The starting design was a 124-residue nanobody (VHH) against a VRR-NUC domain-containing protein from Acetobacteraceae. It sat across a helix near the start of the target chain and a strand at its far end. Nothing here was measured: the structures and the effects on binding are all predictions.

Target sequence: MSHEEDRLHTHIWRALQILLPDDVVAWSNENRRNGQREGARRKARGCIAGVPDMQFTHAGRTLYVEIKTPTGTVSKEQRALHKRLKVSGASVAVCRSLDDVISFLSREGISLRGEVMA

Starting nanobody: DVQLVESGGGLVQPGGSLRLSCAASGRTLNSLDVGWFRQAPGKEREFIGAILAGEIFIYYAVSEKGRFTISRDNSKNTLYLQMNSLRPEDTAVYYCAARPPSGGRFYIENFLYWGQGTLVTVSS

Co-folded model of the target and the binder:
């Protein structure tokens, strides 16, 4: 994960702490590399590599957001997992900006608490 | 260790404009999540808008869209609220508030530093 992607993730997350309504529960999923031993331990405990960066629960539905920089690529493993999540009934979006996230959440029926201006 | 002092409140006619100031000392506003809140008589304190530490983007509550503008002048360590097209329902005590940057929701109880408030009355 690049510093640019990490900064974008953090920016979006902090904005969401203002914008998300009370009927949405959200969190970030951490998939940091921690070496082979820790990776095997996490896998043995059921952690899945490539889980989208952010997860939202609203009205019994699960939404996922994968954060990428404007030039970042979605890996084969990520695309495969996204497809399985959608088949299971979740909504998944790849977002490259705060505006992308806002648009996705709104399309999914979430009424945000405010707006962002520059 | 942070002190916030609001000023600029007063009596204004409907349709008028008013600019509130929040002077900060102790720490730079750019290092804090800072925002404006208000409390009308008999109502709970409500969020108006905010600027997060180190950011230039401004976040506004939906109800205040287009009438209120927030700005931060880092050289004067001051947060501003420009209010236009004022209505009687904007009558309230306006508060400046701040907190260290965090991942927590923007709830009133999560703000550590509060000004004394400045009264804005919108009346004929």
């Amino acid at each position: 994960m690049s510093h640019e992607e990490d900064r974008l993730h953090t920016h979006i997350w902090r904005a969401l702490q203002i914008l998300l309504p009370d009927d949405v529960v959200a969190w970030s999923n951490e998939n940091r590399r921690n070496g082979q031993r820790e990776g095997a331990r996490r896998k043995a405990r059921g952690c899945i590599a490539g889980v989208p960066d952010m997860q939202f629960t609203h009205a019994g539905r699960t939404l996922y957001v994968e954060i990428k920089t404007p030039t970042g690529t979605v890996s084969k493993e990520q695309r495969a997992l996204h497809k399985r999540l959608k088949v299971s009934g979740a909504s998944v979006a790849v977002c490259r900006s705060l505006d992308d996230v806002i648009s996705f959440l709104s399309r999914e029926g979430i009424s945000l608490r405010g707006e962002v201006m520059a | 260790d942070v002190q916030l002092v609001e000023s600029g409140g007063g009596l204004v006619q409907p349709g008028g404009s008013l600019r509130l100031s929040c002077a900060a000392s102790g720490r730079t506003l750019n290092s804090l999540d800072v925002g404006w809140f208000r409390q009308a008589p008999g109502k709970e304190r409500e969020f108006i808008g905010a600027i997060l530490a180190g950011e230039i983007f401004i976040y506004y509550a939906v109800s205040e869209k287009g009438r209120f503008t927030i700005s931060r002048d880092n050289s004067k360590n001051t947060l501003y609220l420009q209010m236009n097209s004022l209505r009687p329902e904007d009558t309230a005590v306006y508060y400046c508030a701040a907190r260290p940057p965090s991942g927590g929701r923007f709830y009133i109880e999560n703000f550590l530093y509060w000004g004394q408030g400045t009264l804005v009355t919108v009346s004929s």

Residues are numbered sequentially along each chain, not by an antibody scheme. The binder's I58, Y60 and V62 ran alongside the target strand, making backbone hydrogen bonds with M117, E115 and the adjoining R113. On the helix, target I18 was surrounded by the binder's F47, L52, Y59 and F106, while target R14 formed salt bridges with binder D33 and E55. From CDR3, R105 and Y107 reached the target loop that follows the helix.

Each round mutated the baseline, meaning the best design up to that point, and was compared with it.

## Round 1: E55D/Y107G

E55D/Y107G was predicted to weaken binding greatly. In the baseline, E55 in CDR2 hydrogen-bonded to target H11 and paired with R14, while Y107 in CDR3 hydrogen-bonded to target D22. Aspartate keeps the charge with a shorter reach, and glycine removes the side chain altogether. The variant could not be placed reliably on the target, and either mutation may have been responsible.

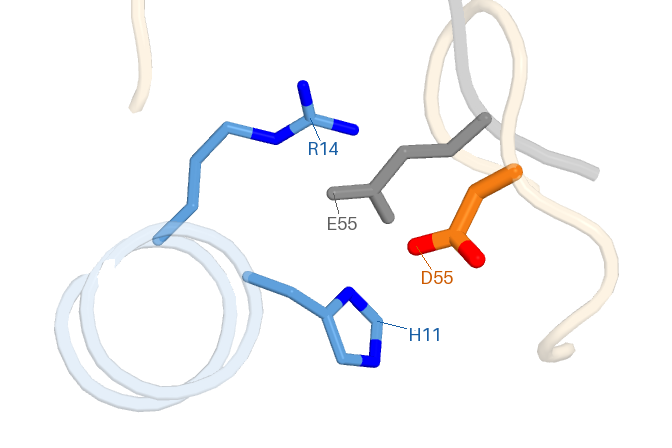
E55D is shown with the old side chain in gray, the new one in orange, and target H11 and R14 in blue. Each close-up shows one of several predicted models, with close polar atoms joined by dashes; a bond that most other predictions lack is treated as absent in the text.

## Round 2: A53P/F106I

With A53P/F106I, predicted affinity fell sharply. The backbone of A53 in CDR2 had hydrogen-bonded to target R14. F106 in CDR3 had bonded backbone to backbone with target Q17 and rested against I18. Proline could have distorted CDR2, and a branched isoleucine might cover I18 less well than a flat ring, but there was no dependable model of the complex to check either idea.

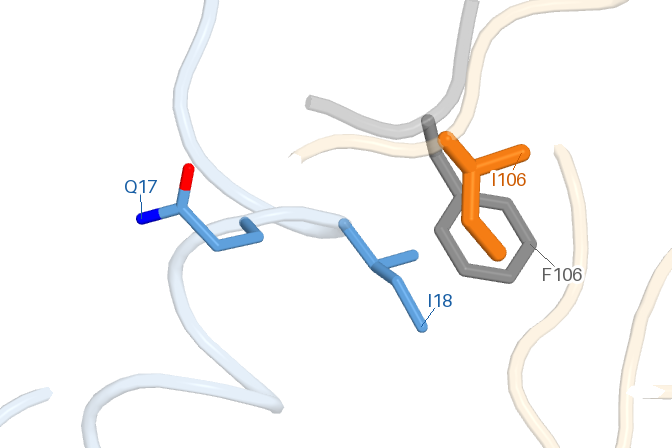
F106I is shown beside target Q17 and I18.

## Round 3: L52P/F57L

L52P/F57L was expected to hurt badly. Both positions lie in CDR2, where L52 had leaned on target R14 and I18, and F57 had spanned target H11, V116 and A118. Leucine at 57 is smaller but still hydrophobic, whereas proline at 52 removes a backbone NH and restricts the chain. The binding mode became uncertain, and this pair alone could not separate the two effects.

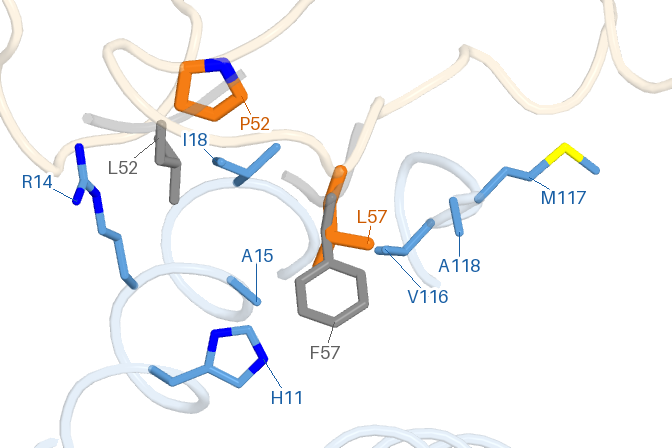
L52P and F57L are shown with target residues including H11, R14, I18, V116 and A118.

## Round 4: R105Y

R105Y was predicted to destabilize the complex severely. R105 in CDR3 had lain along target Q17 and L20 and hydrogen-bonded to the backbone of V24. Arginine combines a long, flexible stem with a tip that suits backbone carbonyls. A rigid tyrosine ring probably could not do both jobs, although the variant gave no trustworthy placement to confirm this.

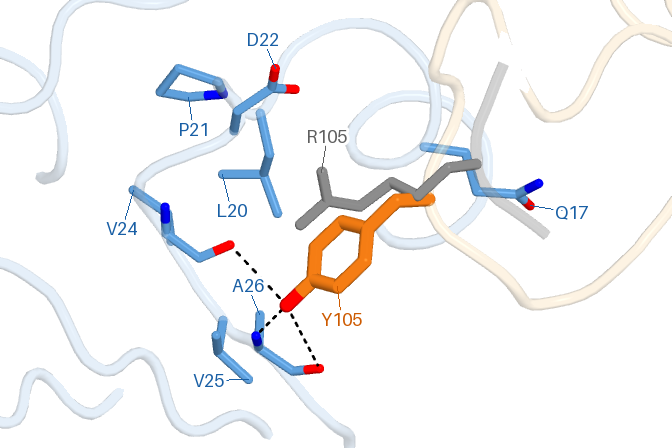
R105Y is shown with target Q17, L20, P21, D22, V24 and their neighbors.

## Round 5: L52P/I58T

Predicted affinity was far lower for L52P/I58T. The proline again replaced the leucine that met target R14 and I18. I58, also in CDR2, had held target M117 through its backbone, which threonine could in principle do as well. That made the proline the likelier culprit on chemical grounds, but no clear bound arrangement emerged.

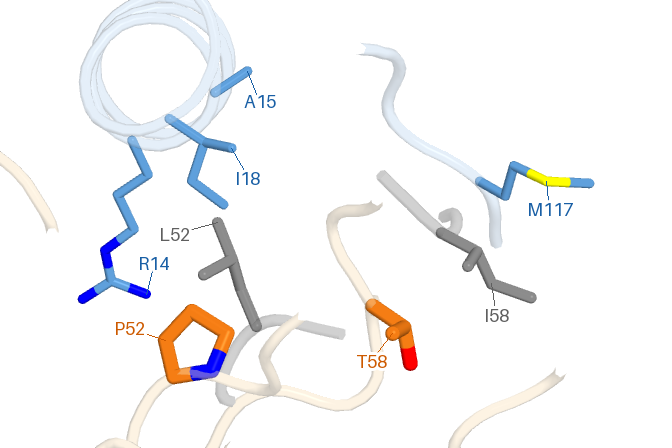
L52P and I58T are shown with target R14, A15, I18 and M117.

## Round 6: L52P/L112D

L52P/L112D was predicted to weaken binding by a wide margin. The binder's L112, in CDR3, had made no lasting contact with the target, whereas L52 sat directly on the target helix. Once more the complex was poorly defined. The same result with a different partner mutation added to the suspicion on L52P, though it had not been tested alone.

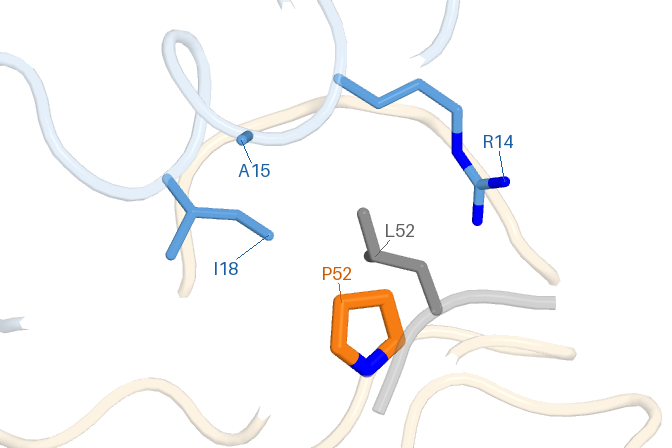
L52P is shown against target R14, A15 and I18.

## Round 7: L52P/F57I

For L52P/F57I, predicted affinity fell steeply. Besides the change next to target R14 and I18, a shorter, branched side chain replaced the ring that had reached target H11, V116 and A118. The new contacts could not be established. The simplest reading was that proline at 52 disturbed CDR2 whatever accompanied it, which left the effect of F57I unknown.

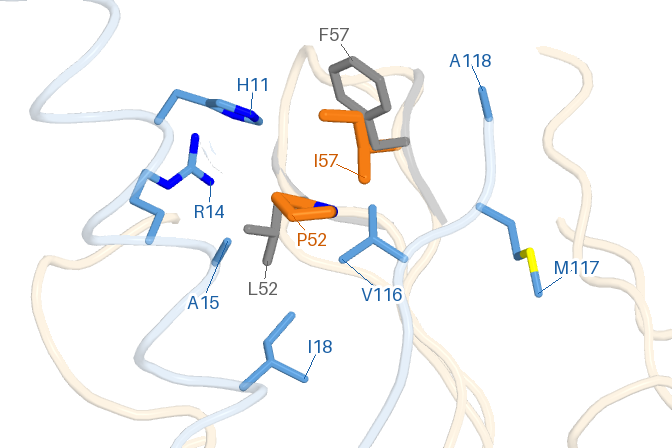
L52P and F57I are shown with the variant overlaid on the baseline's pose, near target H11, R14, I18, V116 and A118.

## Round 8: L52F/I58V

L52F/I58V was expected to hurt a great deal. Both swaps kept hydrophobic character, yet the nanobody no longer had a convincing position on the target. Valine should be able to preserve the backbone bond from 58 to target M117. Phenylalanine may have been too bulky for the space L52 occupied against target R14 and I18, though the pair did not isolate it.

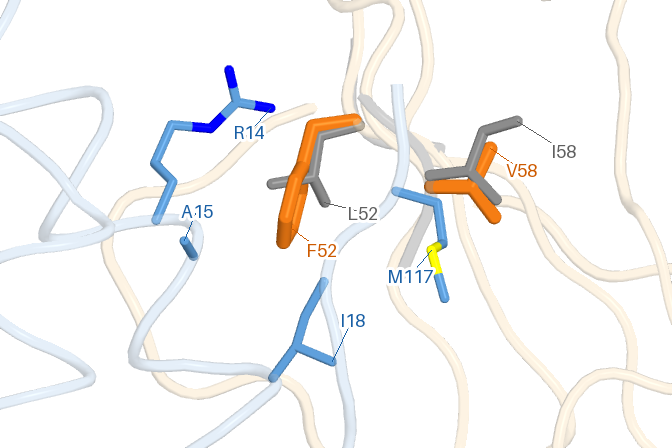
L52F and I58V are shown with the variant superimposed on the baseline's pose, beside target R14, A15, I18 and M117.

## Round 9: P101W

Predicted affinity was lower with P101W. P101 in CDR3 had only grazed target R14, so a lost contact hardly explained the result, and the variant's own contacts were uncertain. The proline may have helped shape the loop, or tryptophan may have lacked room. The starting design remained the baseline.

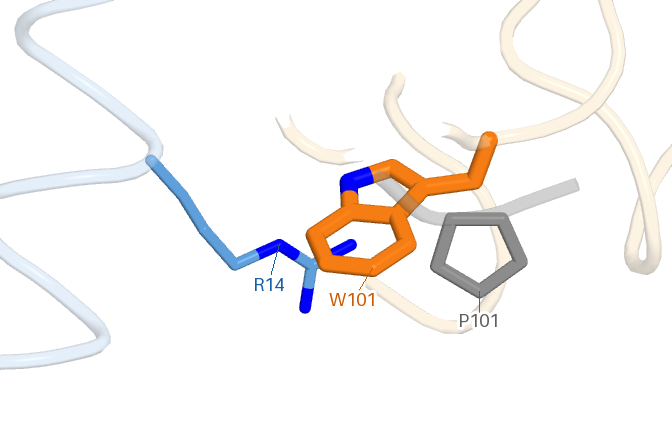
P101W is shown next to target R14.

## Round 10: F57L

F57L on its own was predicted to strengthen binding, and it became the baseline. Leucine kept the packing against target V116 and A118 but gave up H11. Elsewhere, the backbone of binder G103 gained a hydrogen bond to target W13, while target R14 lost its hydrogen bond with A53 and its salt bridge with E55.

The smaller side chain may have let the nanobody settle differently across the helix and strand, although this mix of gains and losses did not clearly explain the improvement. The result also pointed to L52P as the problem in round 3.

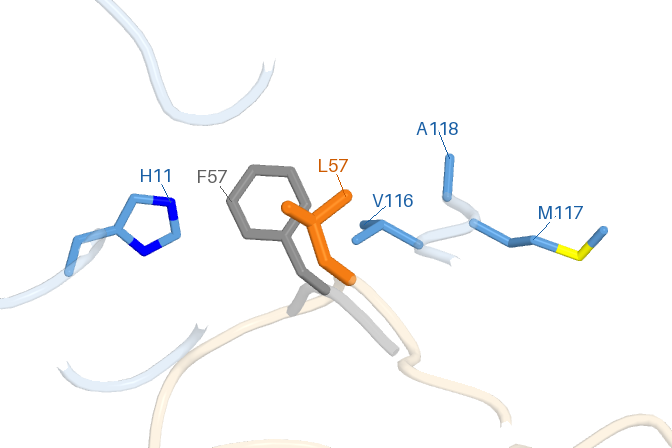
F57L is shown among target H11, V116, M117 and A118.

## Round 11: I58T

With I58T, predicted affinity rose, and the mutation was carried forward alongside F57L. Position 58 retained its backbone pairing with target M117, and the new hydroxyl also hydrogen-bonded to that residue's backbone. Threonine has the same strand-friendly branching as isoleucine, so it plausibly preserved the local shape while satisfying a polar group on the target strand. In round 5, any such benefit had apparently been masked by L52P.

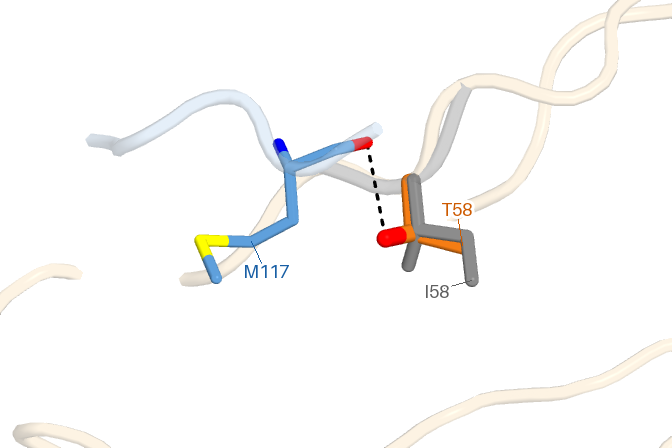
I58T is shown alongside target M117.

## Round 12: L57P

L57P was predicted to destabilize the complex greatly. Where leucine had packed against target V116 and A118, proline merely brushed A118. The damage spread along the binder strand: T58 lost its hydrogen bonds to target M117, and Y60 lost its backbone bond to target E115. New packing between binder F106 and target Q17 did not compensate. Proline most likely bent this segment out of the shape needed for strand pairing.

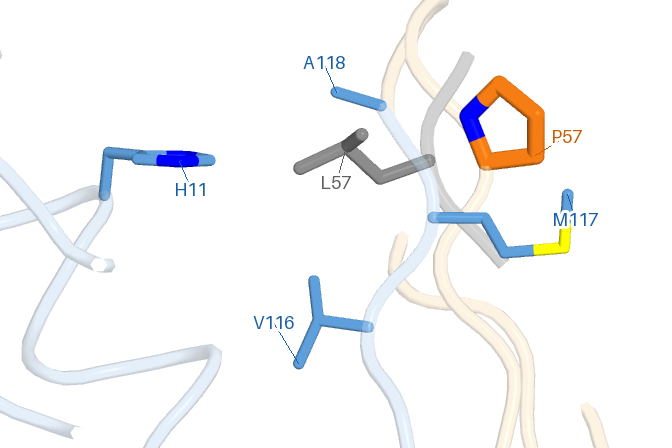
L57P is shown with target H11, V116, M117 and A118.

## Round 13: E55S

Predicted affinity was much lower after E55S. In this baseline, E55 no longer formed a salt bridge with target R14, but it still hydrogen-bonded to H11. Serine is uncharged and probably too short to reach that histidine, though the variant's placement was too uncertain to tell. A need for glutamate's length would also fit round 1, where aspartate came with another mutation.

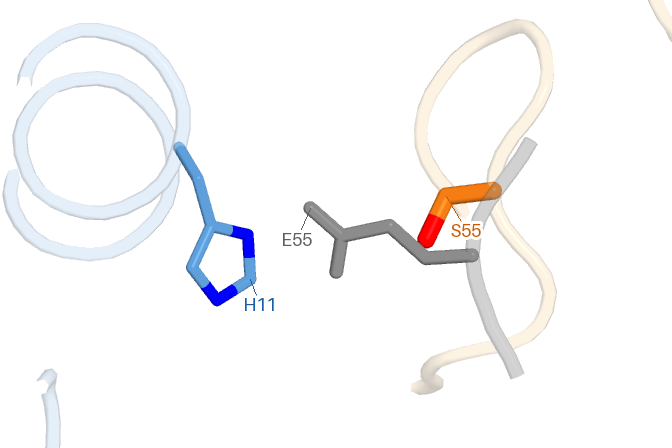
E55S is shown near target H11.

## Round 14: I108A

I108A left predicted affinity about the same and was not kept. Neither isoleucine nor alanine at this CDR3 position made a persistent contact with the target. Although it lay next to the contacting stretch from R105 to Y107, its bulk seemed to contribute little to the interface.

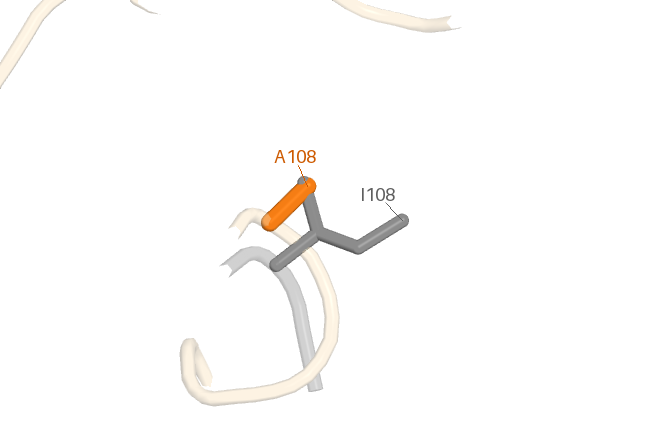
I108A is shown, with no target residue near enough to draw.

## Round 15: L52M/T58W

L52M/T58W was predicted to weaken binding drastically. Tryptophan removed the hydroxyl that had bonded to the backbone of target M117 and put a large ring beside the paired strands. Methionine replaced the branched leucine at target R14 and I18 with a longer, more flexible chain. With no reliable bound structure, the loss could not be assigned to either one.

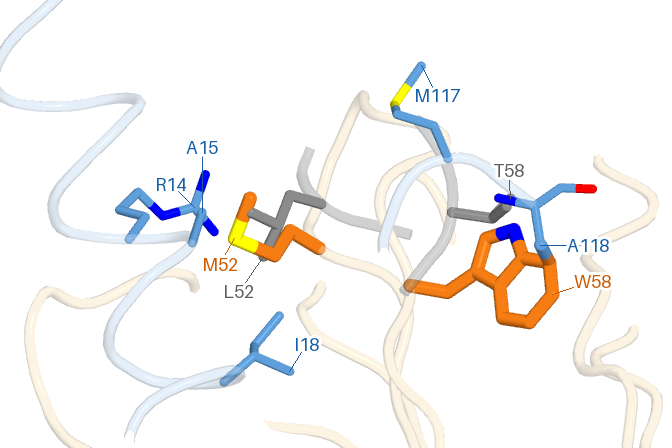
L52M and T58W are shown with target R14, A15, I18, M117 and A118.

## Round 16: D33Y/L57I

D33Y/L57I was expected to hurt severely. D33 in CDR1 had supplied the remaining salt bridge to target R14, which a bulky, neutral tyrosine cannot form. Isoleucine at 57 moved the branch point closer to the backbone and may have fitted target V116 and A118 less well. The lost charge was a plausible cause, but the mutations came together and the resulting complex was ill defined.

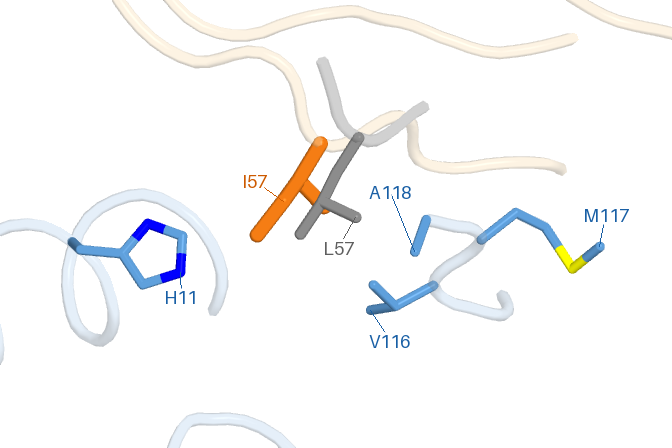
L57I is shown beside target H11, V116, M117 and A118.

## Round 17: G104E/L112D

G104E/L112D was predicted to stabilize the complex, and both CDR3 mutations joined the baseline. E104 only skimmed target Q17, as the glycine had, and binder position 112 stayed without a steady target contact. The gain appeared nearby, where the backbone of F106 picked up a hydrogen bond to target R113.

The mutated side chains' own contacts did not explain the result. A shift in loop shape or the added negative charge might have, and neither mutation could take the credit alone.

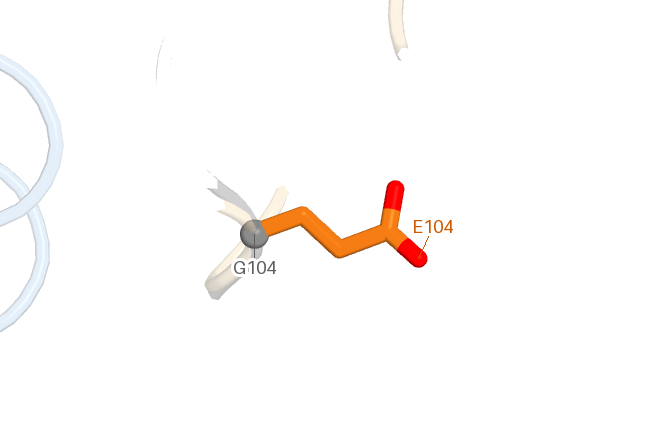
G104E is shown, with no target residue within drawing range.

## Round 18: A53Q

Predicted affinity was essentially unchanged by A53Q, so alanine stayed. By this stage A53 made only glancing contact with target R14, and glutamine did no more. The position seemed to have room for a longer polar side chain without offering it a useful partner.

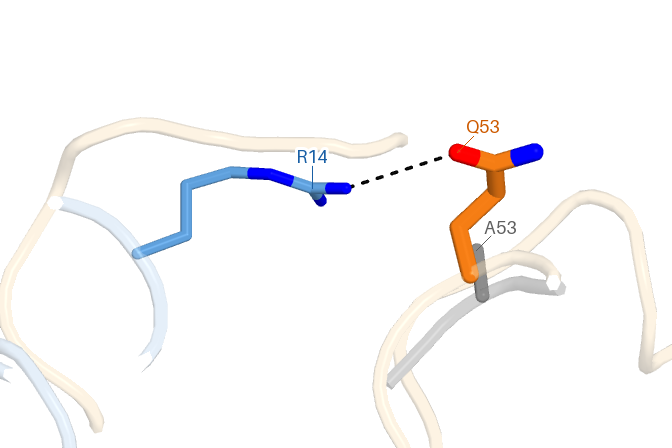
A53Q is shown close to target R14.

## The resulting design

The best design overall was the one from round 17, carrying F57L/I58T/G104E/L112D. Its predicted affinity was far higher than that of the starting nanobody, and its interface was modelled with confidence.

Final nanobody: DVQLVESGGGLVQPGGSLRLSCAASGRTLNSLDVGWFRQAPGKEREFIGAILAGEILTYYAVSEKGRFTISRDNSKNTLYLQMNSLRPEDTAVYYCAARPPSGERFYIENFDYWGQGTLVTVSS

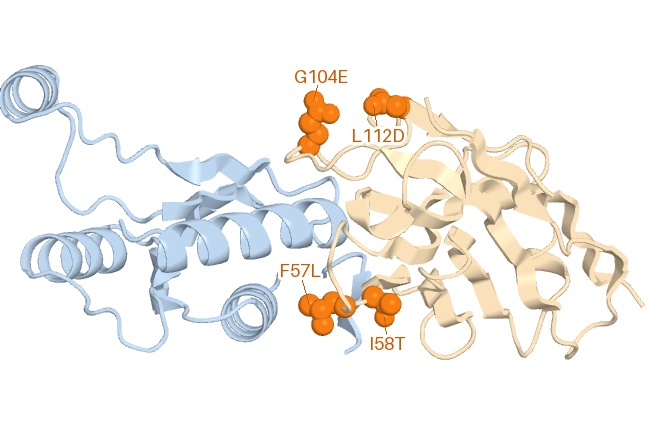
The whole final complex is shown with the target in pale blue, the binder in pale orange, and the side chains of F57L, I58T, G104E and L112D as orange spheres.

## What this target wants from a binder

The predictions favored a binder that paired with the target's terminal strand. Binder T58, Y60 and V62 supplied backbone bonds to target M117, E115 and R113. Threonine did better than isoleucine at 58, probably through its hydroxyl, and leucine did better than phenylalanine at 57, against target V116 and A118.

On the helix, the favored design covered target I18 with the hydrophobic side chains of F47, L52, Y59 and F106. It also offered an acid at 33 for target R14 and a glutamate at 55 for target H11. In CDR3, the backbones of S102, G103 and F106 bonded to target R14, W13 and Q17, respectively. The long arginine at 105 reached the backbone of target L20 and P21, despite the like charge of target R113 nearby, and Y107 bonded to target D22.

Binder positions 53 and 108 tolerated glutamine and alanine, respectively, and acids at 104 and 112 were favored as a pair. The clearest things to avoid were proline at 57, serine at 55, tyrosine at 105 and, less severely, tryptophan at 101. Every variant that replaced L52 also had far lower predicted affinity, though each carried another mutation. The predictions therefore favor keeping that leucine and the charged contacts, and keeping proline out of the CDR2 residues that meet the target.